Q: How can an antibody grip a surface where greasy and aromatic side chains on strands lie beside charged, polar loops? It has to cover the first kind without stranding the second away from water. The target is an RHS repeat domain-containing protein from Escherichia coli.

Target sequence: DPLQQNTRYQYDRHGQVVQITDARGGNKYLQWNEDGQLTRHTDCSGSQTTWFYDERTRLIRMTDAQSHSTRYGYDDNGHLVEVILADGRTAHYQPDAAG

Starting antibody Fv: VH: EVQLLESGGGLEQPGGSLRLSCVVSGFTFSESIMNWVRQAPGKGLEWVAIIREGGGRKYHADSVKGRFTISRDDSKNTLFLQMNNLRAEDTAVYYCTTRGLSESGTPELFWGQGTLVTVSS VL: DIVMTQSPLSLPVSPGEPASISCRSTQSEELQRLAPPDWYLQKPGQSPQLLIYLASNRASGVPDRFSGSGSGTYFTLKISRVEAEDFGVYYCVQRFQLPITFGQGTKLEIK

A: All binding effects and structures here come from computation, not laboratory measurement. Numbering runs sequentially along each chain, and residues without a VH or VL label are the target's. The starting design, our first lead, has no reliable predicted pose.

Q: The first design changes L to D at position 34 of VL, in CDR-L1, where no contacts can be assigned yet. Any binding penalty?

A: Yes, a predicted penalty. The pose stays uncertain, so contacts cannot explain it. The start remains the current lead.

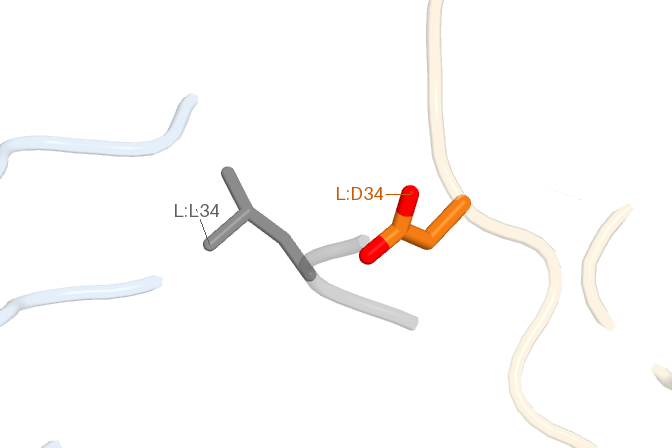
VL L to D at position 34, old binder overlaid on the new pose, with the old side chain gray, the new orange, and no target residue (otherwise blue) near enough to draw. Here and below, any dashes link polar atoms that lie close in one sampled model; some don't hold up in repeat predictions, and the text doesn't count them.

Q: Is binding worse with G to R at position 100 of VH (CDR-H3), plus L to Q at position 34 and F to Y at position 96 (CDR-L3) of VL? None has known contacts.

A: Yes, it is predicted to be worse. All three add polarity, but without a trustworthy pose none can be singled out.

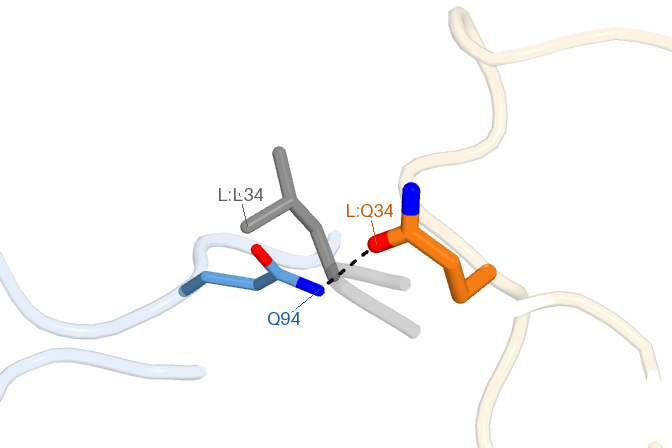
VL L to Q at position 34 near target Q94, old binder overlaid on the new pose.

Q: Still without known contacts, take three VL edits: S to I at position 28 (CDR-L1), L to F at position 34, and S to R at position 56 (CDR-L2). How does affinity compare?

A: It far outperforms the start in prediction and becomes the current lead. A pose emerges, with VL I28 against L59, Y72 and L80, and VL F34 against L38, H41 and W51. VL R56 finds no lasting partner. Burying hydrophobic surface plausibly drives the gain, though the edits arrive together.

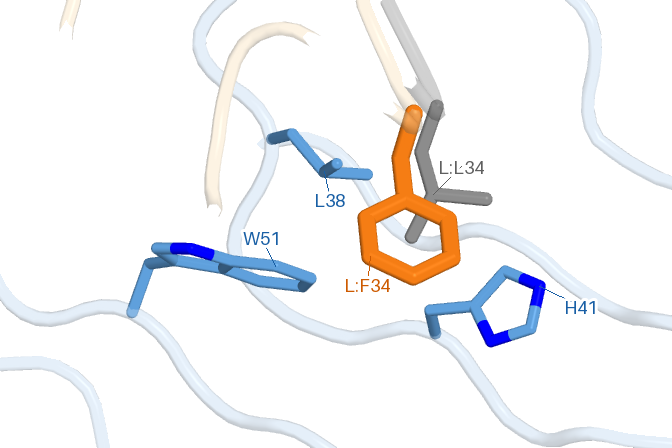
VL L to F at position 34, with target L38, H41 and W51.

Q: Does reversing two of those, I to S at position 28 and F to L at position 34 of VL, disrupt association? These residues cover the L59 and W51 patches.

A: Yes, predicted association is severely disrupted. VL S28 loses hold, while VL L34 keeps the same three neighbors. VL E30 leaves M62, and VL F96 loses its backbone hydrogen bond to Q37. So VL R56 alone does not appear to account for the earlier gain.

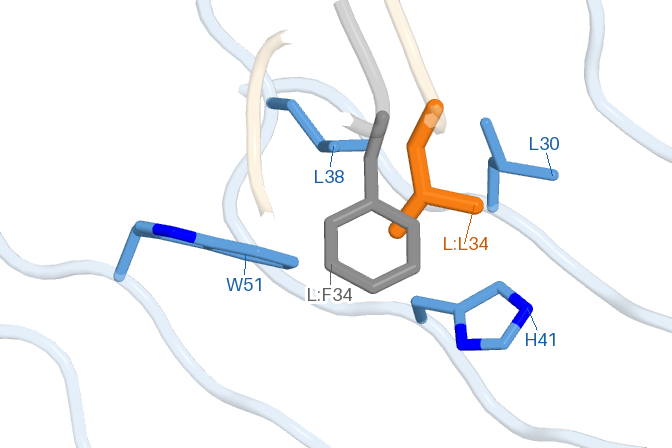
VL F to L at position 34, with target L30, L38, H41 and W51.

Q: How would binding shift with I to S at position 28 and E to L at position 30 of VL? The isoleucine covers the L59 patch, and the glutamate lies against M62.

A: It would likely weaken greatly. VL S28 again has no steady contact, VL L30 only grazes W51, and VL L31 leaves L38. Two large losses now share the serine, suggesting this position needs hydrophobic bulk, though neither isolates it.

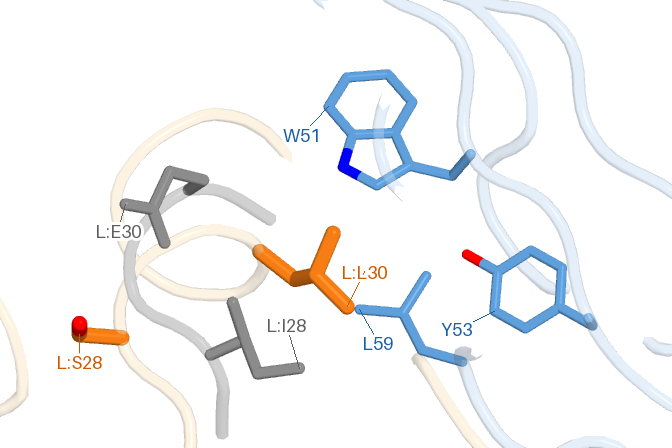
VL E to L at position 30 and I to S at position 28, with target W51, Y53 and L59, old binder overlaid on the new pose.

Q: VH G105 brushes Y11, while VL F96 rests on W32 and hydrogen-bonds to Q37 through the backbone. What happens with G to I at position 105 of VH and F to I at position 96 of VL?

A: Binding probably deteriorates sharply, and no reliable pose remains. Replacing glycine with a branched residue could strain CDR-H3, but either edit might be responsible.

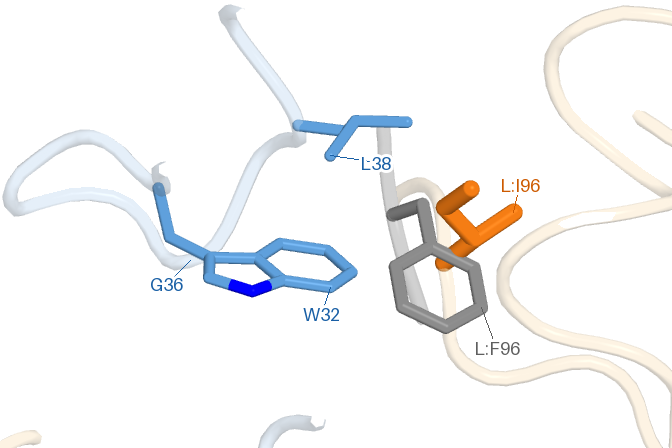
VL F to I at position 96, with target W32, G36 and L38.

Q: VH P107, in CDR-H3, sits against Y11 and G15, and VL F34 against L38, H41 and W51. Any penalty from P to L at position 107 of VH with F to L at position 34 of VL?

A: Yes, a large predicted one, and the pose becomes uncertain. Two rings disappear from separate patches, so their effects cannot be separated.

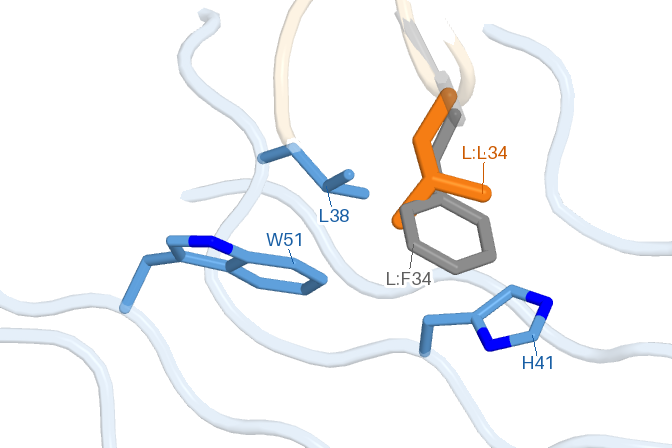
VL F to L at position 34, with target L38, H41 and W51.

Q: Is binding worse with only P to L at position 107 of VH, beside Y11 and G15?

A: Yes, far worse in the model. Leucine still touches both, but VH Y59 loses its packing on D35, VH L101 on R13, and VL Y53 on Y11. Proline's compact, rigid ring may hold the loop in a shape that supports other contacts.

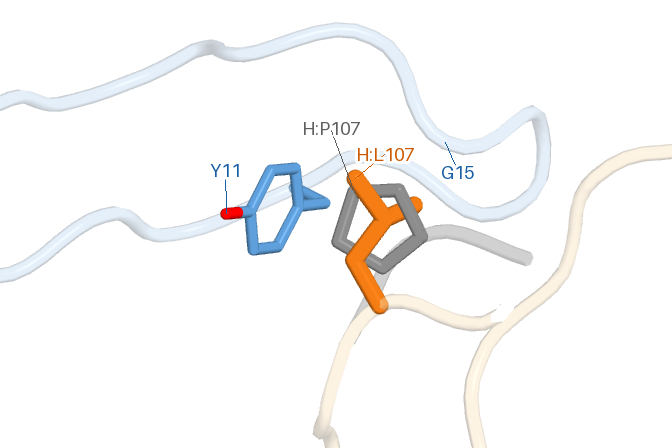
VH P to L at position 107, with target Y11 and G15.

Q: How does F to I at position 96 of VL, the residue on W32 and Q37, compare by itself with the current lead?

A: Its predicted affinity matches closely, and the lead is unchanged. Isoleucine packs against W32 and Q37 and preserves the backbone hydrogen bond, so an aromatic ring seems dispensable. The earlier paired loss then points to VH I105 or the combination.

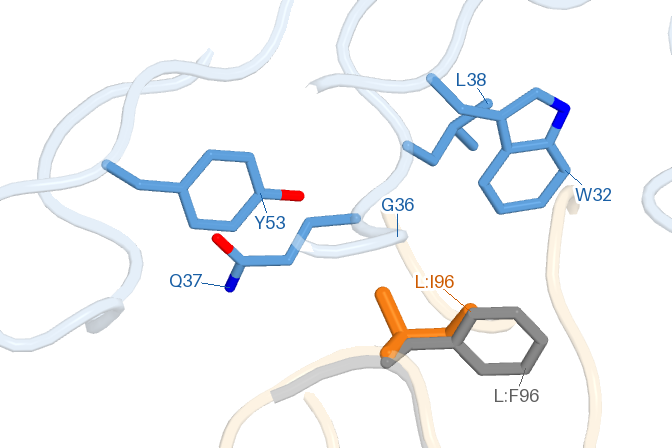
VL F to I at position 96, with target W32, G36, Q37, L38 and Y53.

Q: VH R52, in CDR-H2, lies along E34 and D35 and hydrogen-bonds to their backbone. VL Q97 skims Q37, T57, R58 and L59. Do R to Q at position 52 of VH and Q to Y at position 97 of VL disrupt association?

A: Yes, badly, according to the prediction, leaving no dependable pose. Losing positive charge beside an acidic loop is a plausible cause, but so is crowding by the tyrosine.

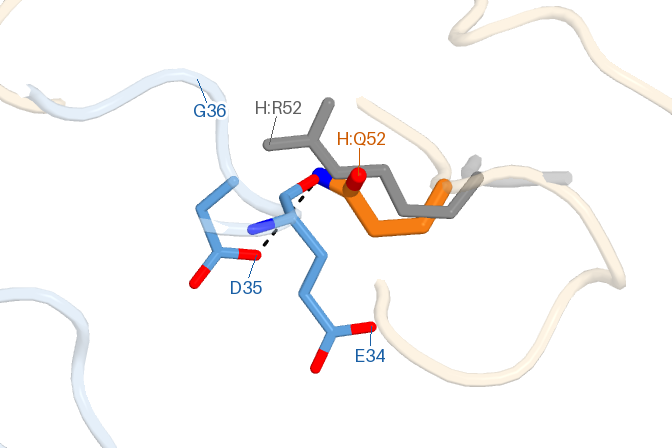
VH R to Q at position 52, with target E34, D35 and G36.

Q: How would binding shift with P to A at position 107 of VH and A to S at position 35 of VL? The proline meets Y11 and G15, and the alanine meets W32.

A: It would likely weaken greatly, with no convincing pose. The loop may loosen, and a hydroxyl may sit poorly against tryptophan.

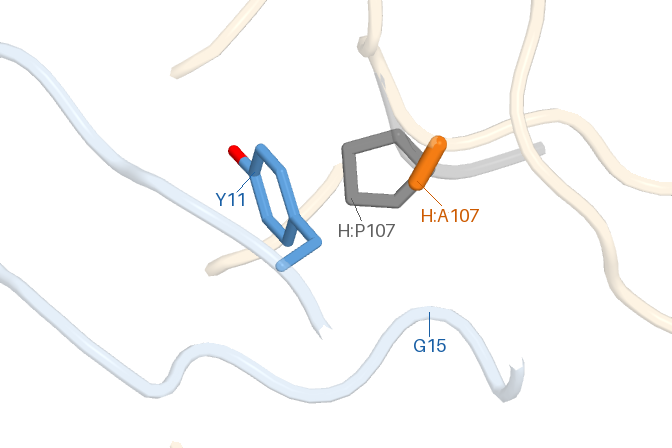
VH P to A at position 107, with target Y11 and G15.

Q: VH R57 forms a salt bridge with D35, VH G105 brushes Y11, and VL R56 has no steady partner. What happens with R to A at position 57 and G to T at position 105 of VH, plus R to D at position 56 of VL?

A: Binding probably deteriorates steeply, and the pose is unresolved. Alanine cannot form that salt bridge, but the lost glycine and the reversed charge are also suspects.

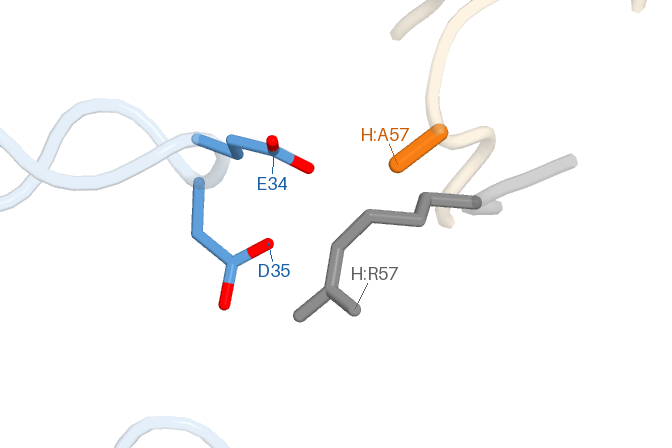
VH R to A at position 57, with target E34 and D35.

Q: VH L101, in CDR-H3, nestles against Y11 and R13. Any penalty from L to E at position 101 of VH?

A: Yes, a heavy predicted penalty, with no credible pose. Although R13 is positive, this spot seems to need nonpolar packing, and a carboxylate is costly to bury.

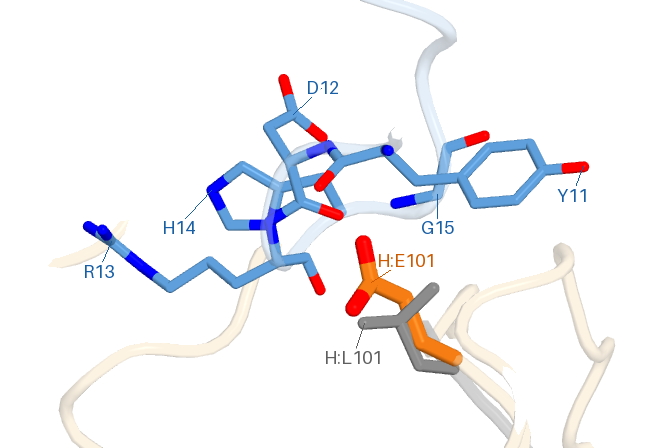
VH L to E at position 101, with target Y11, D12, R13, H14 and G15, the variant overlaid on the earlier pose.

Q: Is binding worse with P to A at position 107 of VH alone, replacing the ring on Y11 and G15?

A: Yes, predicted worse, though less so than when paired with VL S35. Alanine keeps Y11 but loses G15, and VH L101 leaves R13, despite a new backbone hydrogen bond between VH E31 and H14. Both larger and smaller replacements fall short, which suggests proline's shape matters.

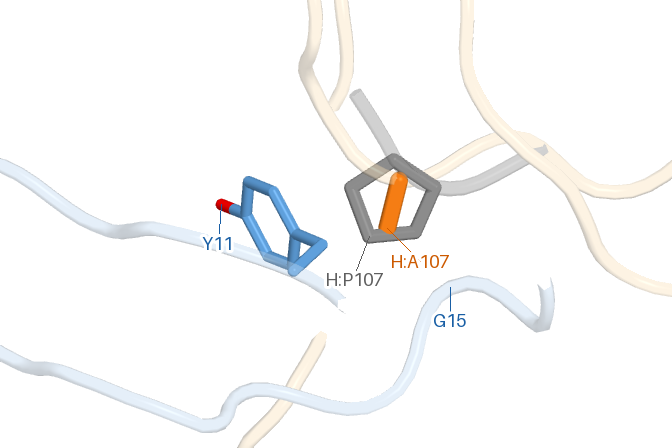
VH P to A at position 107, with target Y11 and G15.

Q: How does affinity compare after L to V at position 101 of VH, the leucine on Y11 and R13?

A: It falls short of the current lead in the model. Valine only grazes Y11, D12 and G15, and the VL F96 hydrogen bond to Q37 goes. Staying nonpolar costs less than glutamate does, but leucine's reach apparently counts too.

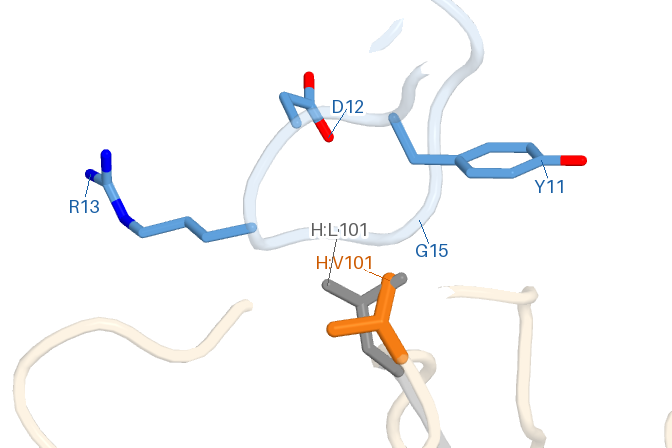
VH L to V at position 101, with target Y11, D12, R13 and G15.

Q: VL L54, in CDR-L2, touches V17. Does L to M at position 54 of VL disrupt association?

A: No, predicted association is promoted, and this becomes the current lead. The partner is still V17, so contacts alone do not explain the gain. Flexible methionine may fit it more snugly.

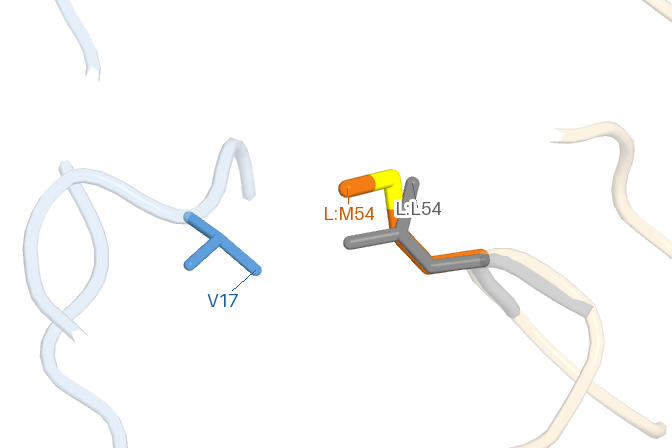
VL L to M at position 54, with target V17.

Q: How would binding shift with R to L at position 33 and M to L at position 54 of VL? The arginine has no stable contact, and the methionine rests on V17.

A: It would likely weaken greatly. VL L54 retains V17 and VL L33 just reaches W51, but VL I28 leaves L59 and Y72, and VL E30 leaves M62. The loss seems larger than undoing the methionine explains, so VL R33 may help shape CDR-L1.

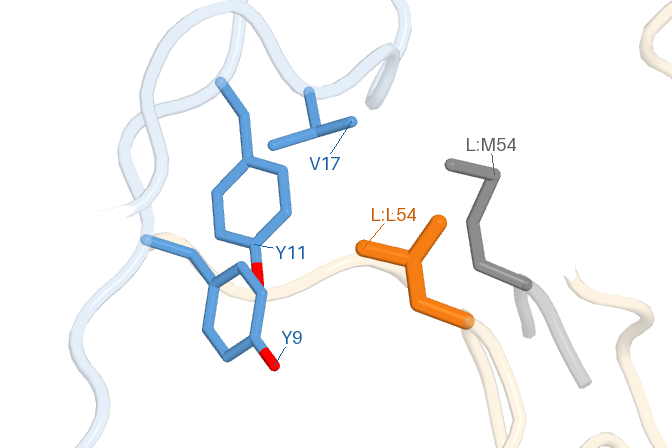
VL M to L at position 54, with target Y9, Y11 and V17.

Q: VH T106, in CDR-H3, grazes Y11, and VL P99, in CDR-L3, has no steady contact. What happens with T to Y at position 106 of VH and P to S at position 99 of VL?

A: Binding probably improves, making this the current lead. Neither new residue gains a firm contact. However, VL F34 adds I20 and L30, and VL M54 adds Y9, while VH R52, R57 and Y59 lose some packing on the acidic loop. The interface may settle differently, and neither edit can take sole credit.

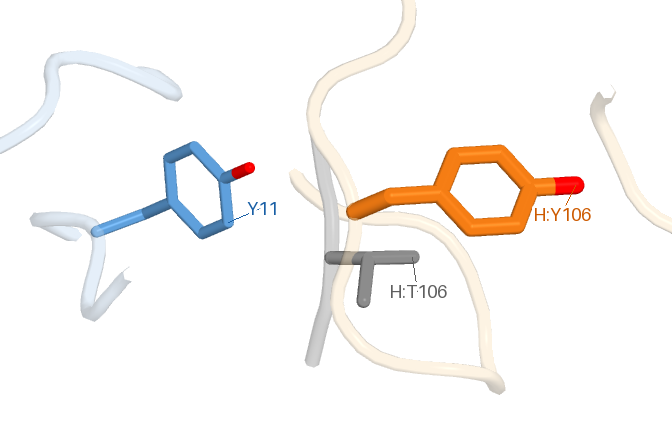
VH T to Y at position 106, with target Y11.

Q: Which design is best overall?

A: That one, which has a confident modelled interface and is predicted to bind far better than the start. It carries forward VH Y106 and VL I28, F34, M54, R56 and S99.

Final sequence: VH: EVQLLESGGGLEQPGGSLRLSCVVSGFTFSESIMNWVRQAPGKGLEWVAIIREGGGRKYHADSVKGRFTISRDDSKNTLFLQMNNLRAEDTAVYYCTTRGLSESGYPELFWGQGTLVTVSS VL: DIVMTQSPLSLPVSPGEPASISCRSTQIEELQRFAPPDWYLQKPGQSPQLLIYMARNRASGVPDRFSGSGSGTYFTLKISRVEAEDFGVYYCVQRFQLSITFGQGTKLEIK

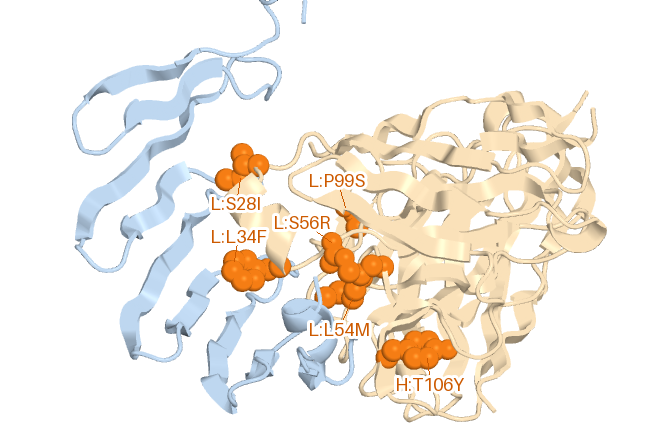
The final complex, target pale blue and binder pale orange, with side chains that differ from the start as orange spheres.

Q: What does this target want from a binder?

A: The predictions favor broad hydrophobic cover from VL: I28 on the target's L59 and Y72, aromatic F34 among its I20, L30, L38, H41 and W51, and flexible M54 on its Y9 and V17. At VL position 96, either phenylalanine or isoleucine serves against W32. Near Y11, they favor VH L101 for nonpolar reach and VH P107 for shape.

Polar partners complete the modelled interface. VH R52, R57 and Y59 engage the acidic E34 and D35, and VH E31 pairs with R13, though none is tested alone.

The predictions argue against shortening or charging VH L101 and against replacing VH P107. On less direct evidence, they also discourage shrinking VL I28 or F34, adding bulk at VH G105, and removing VL R33 or the CDR-H2 arginines.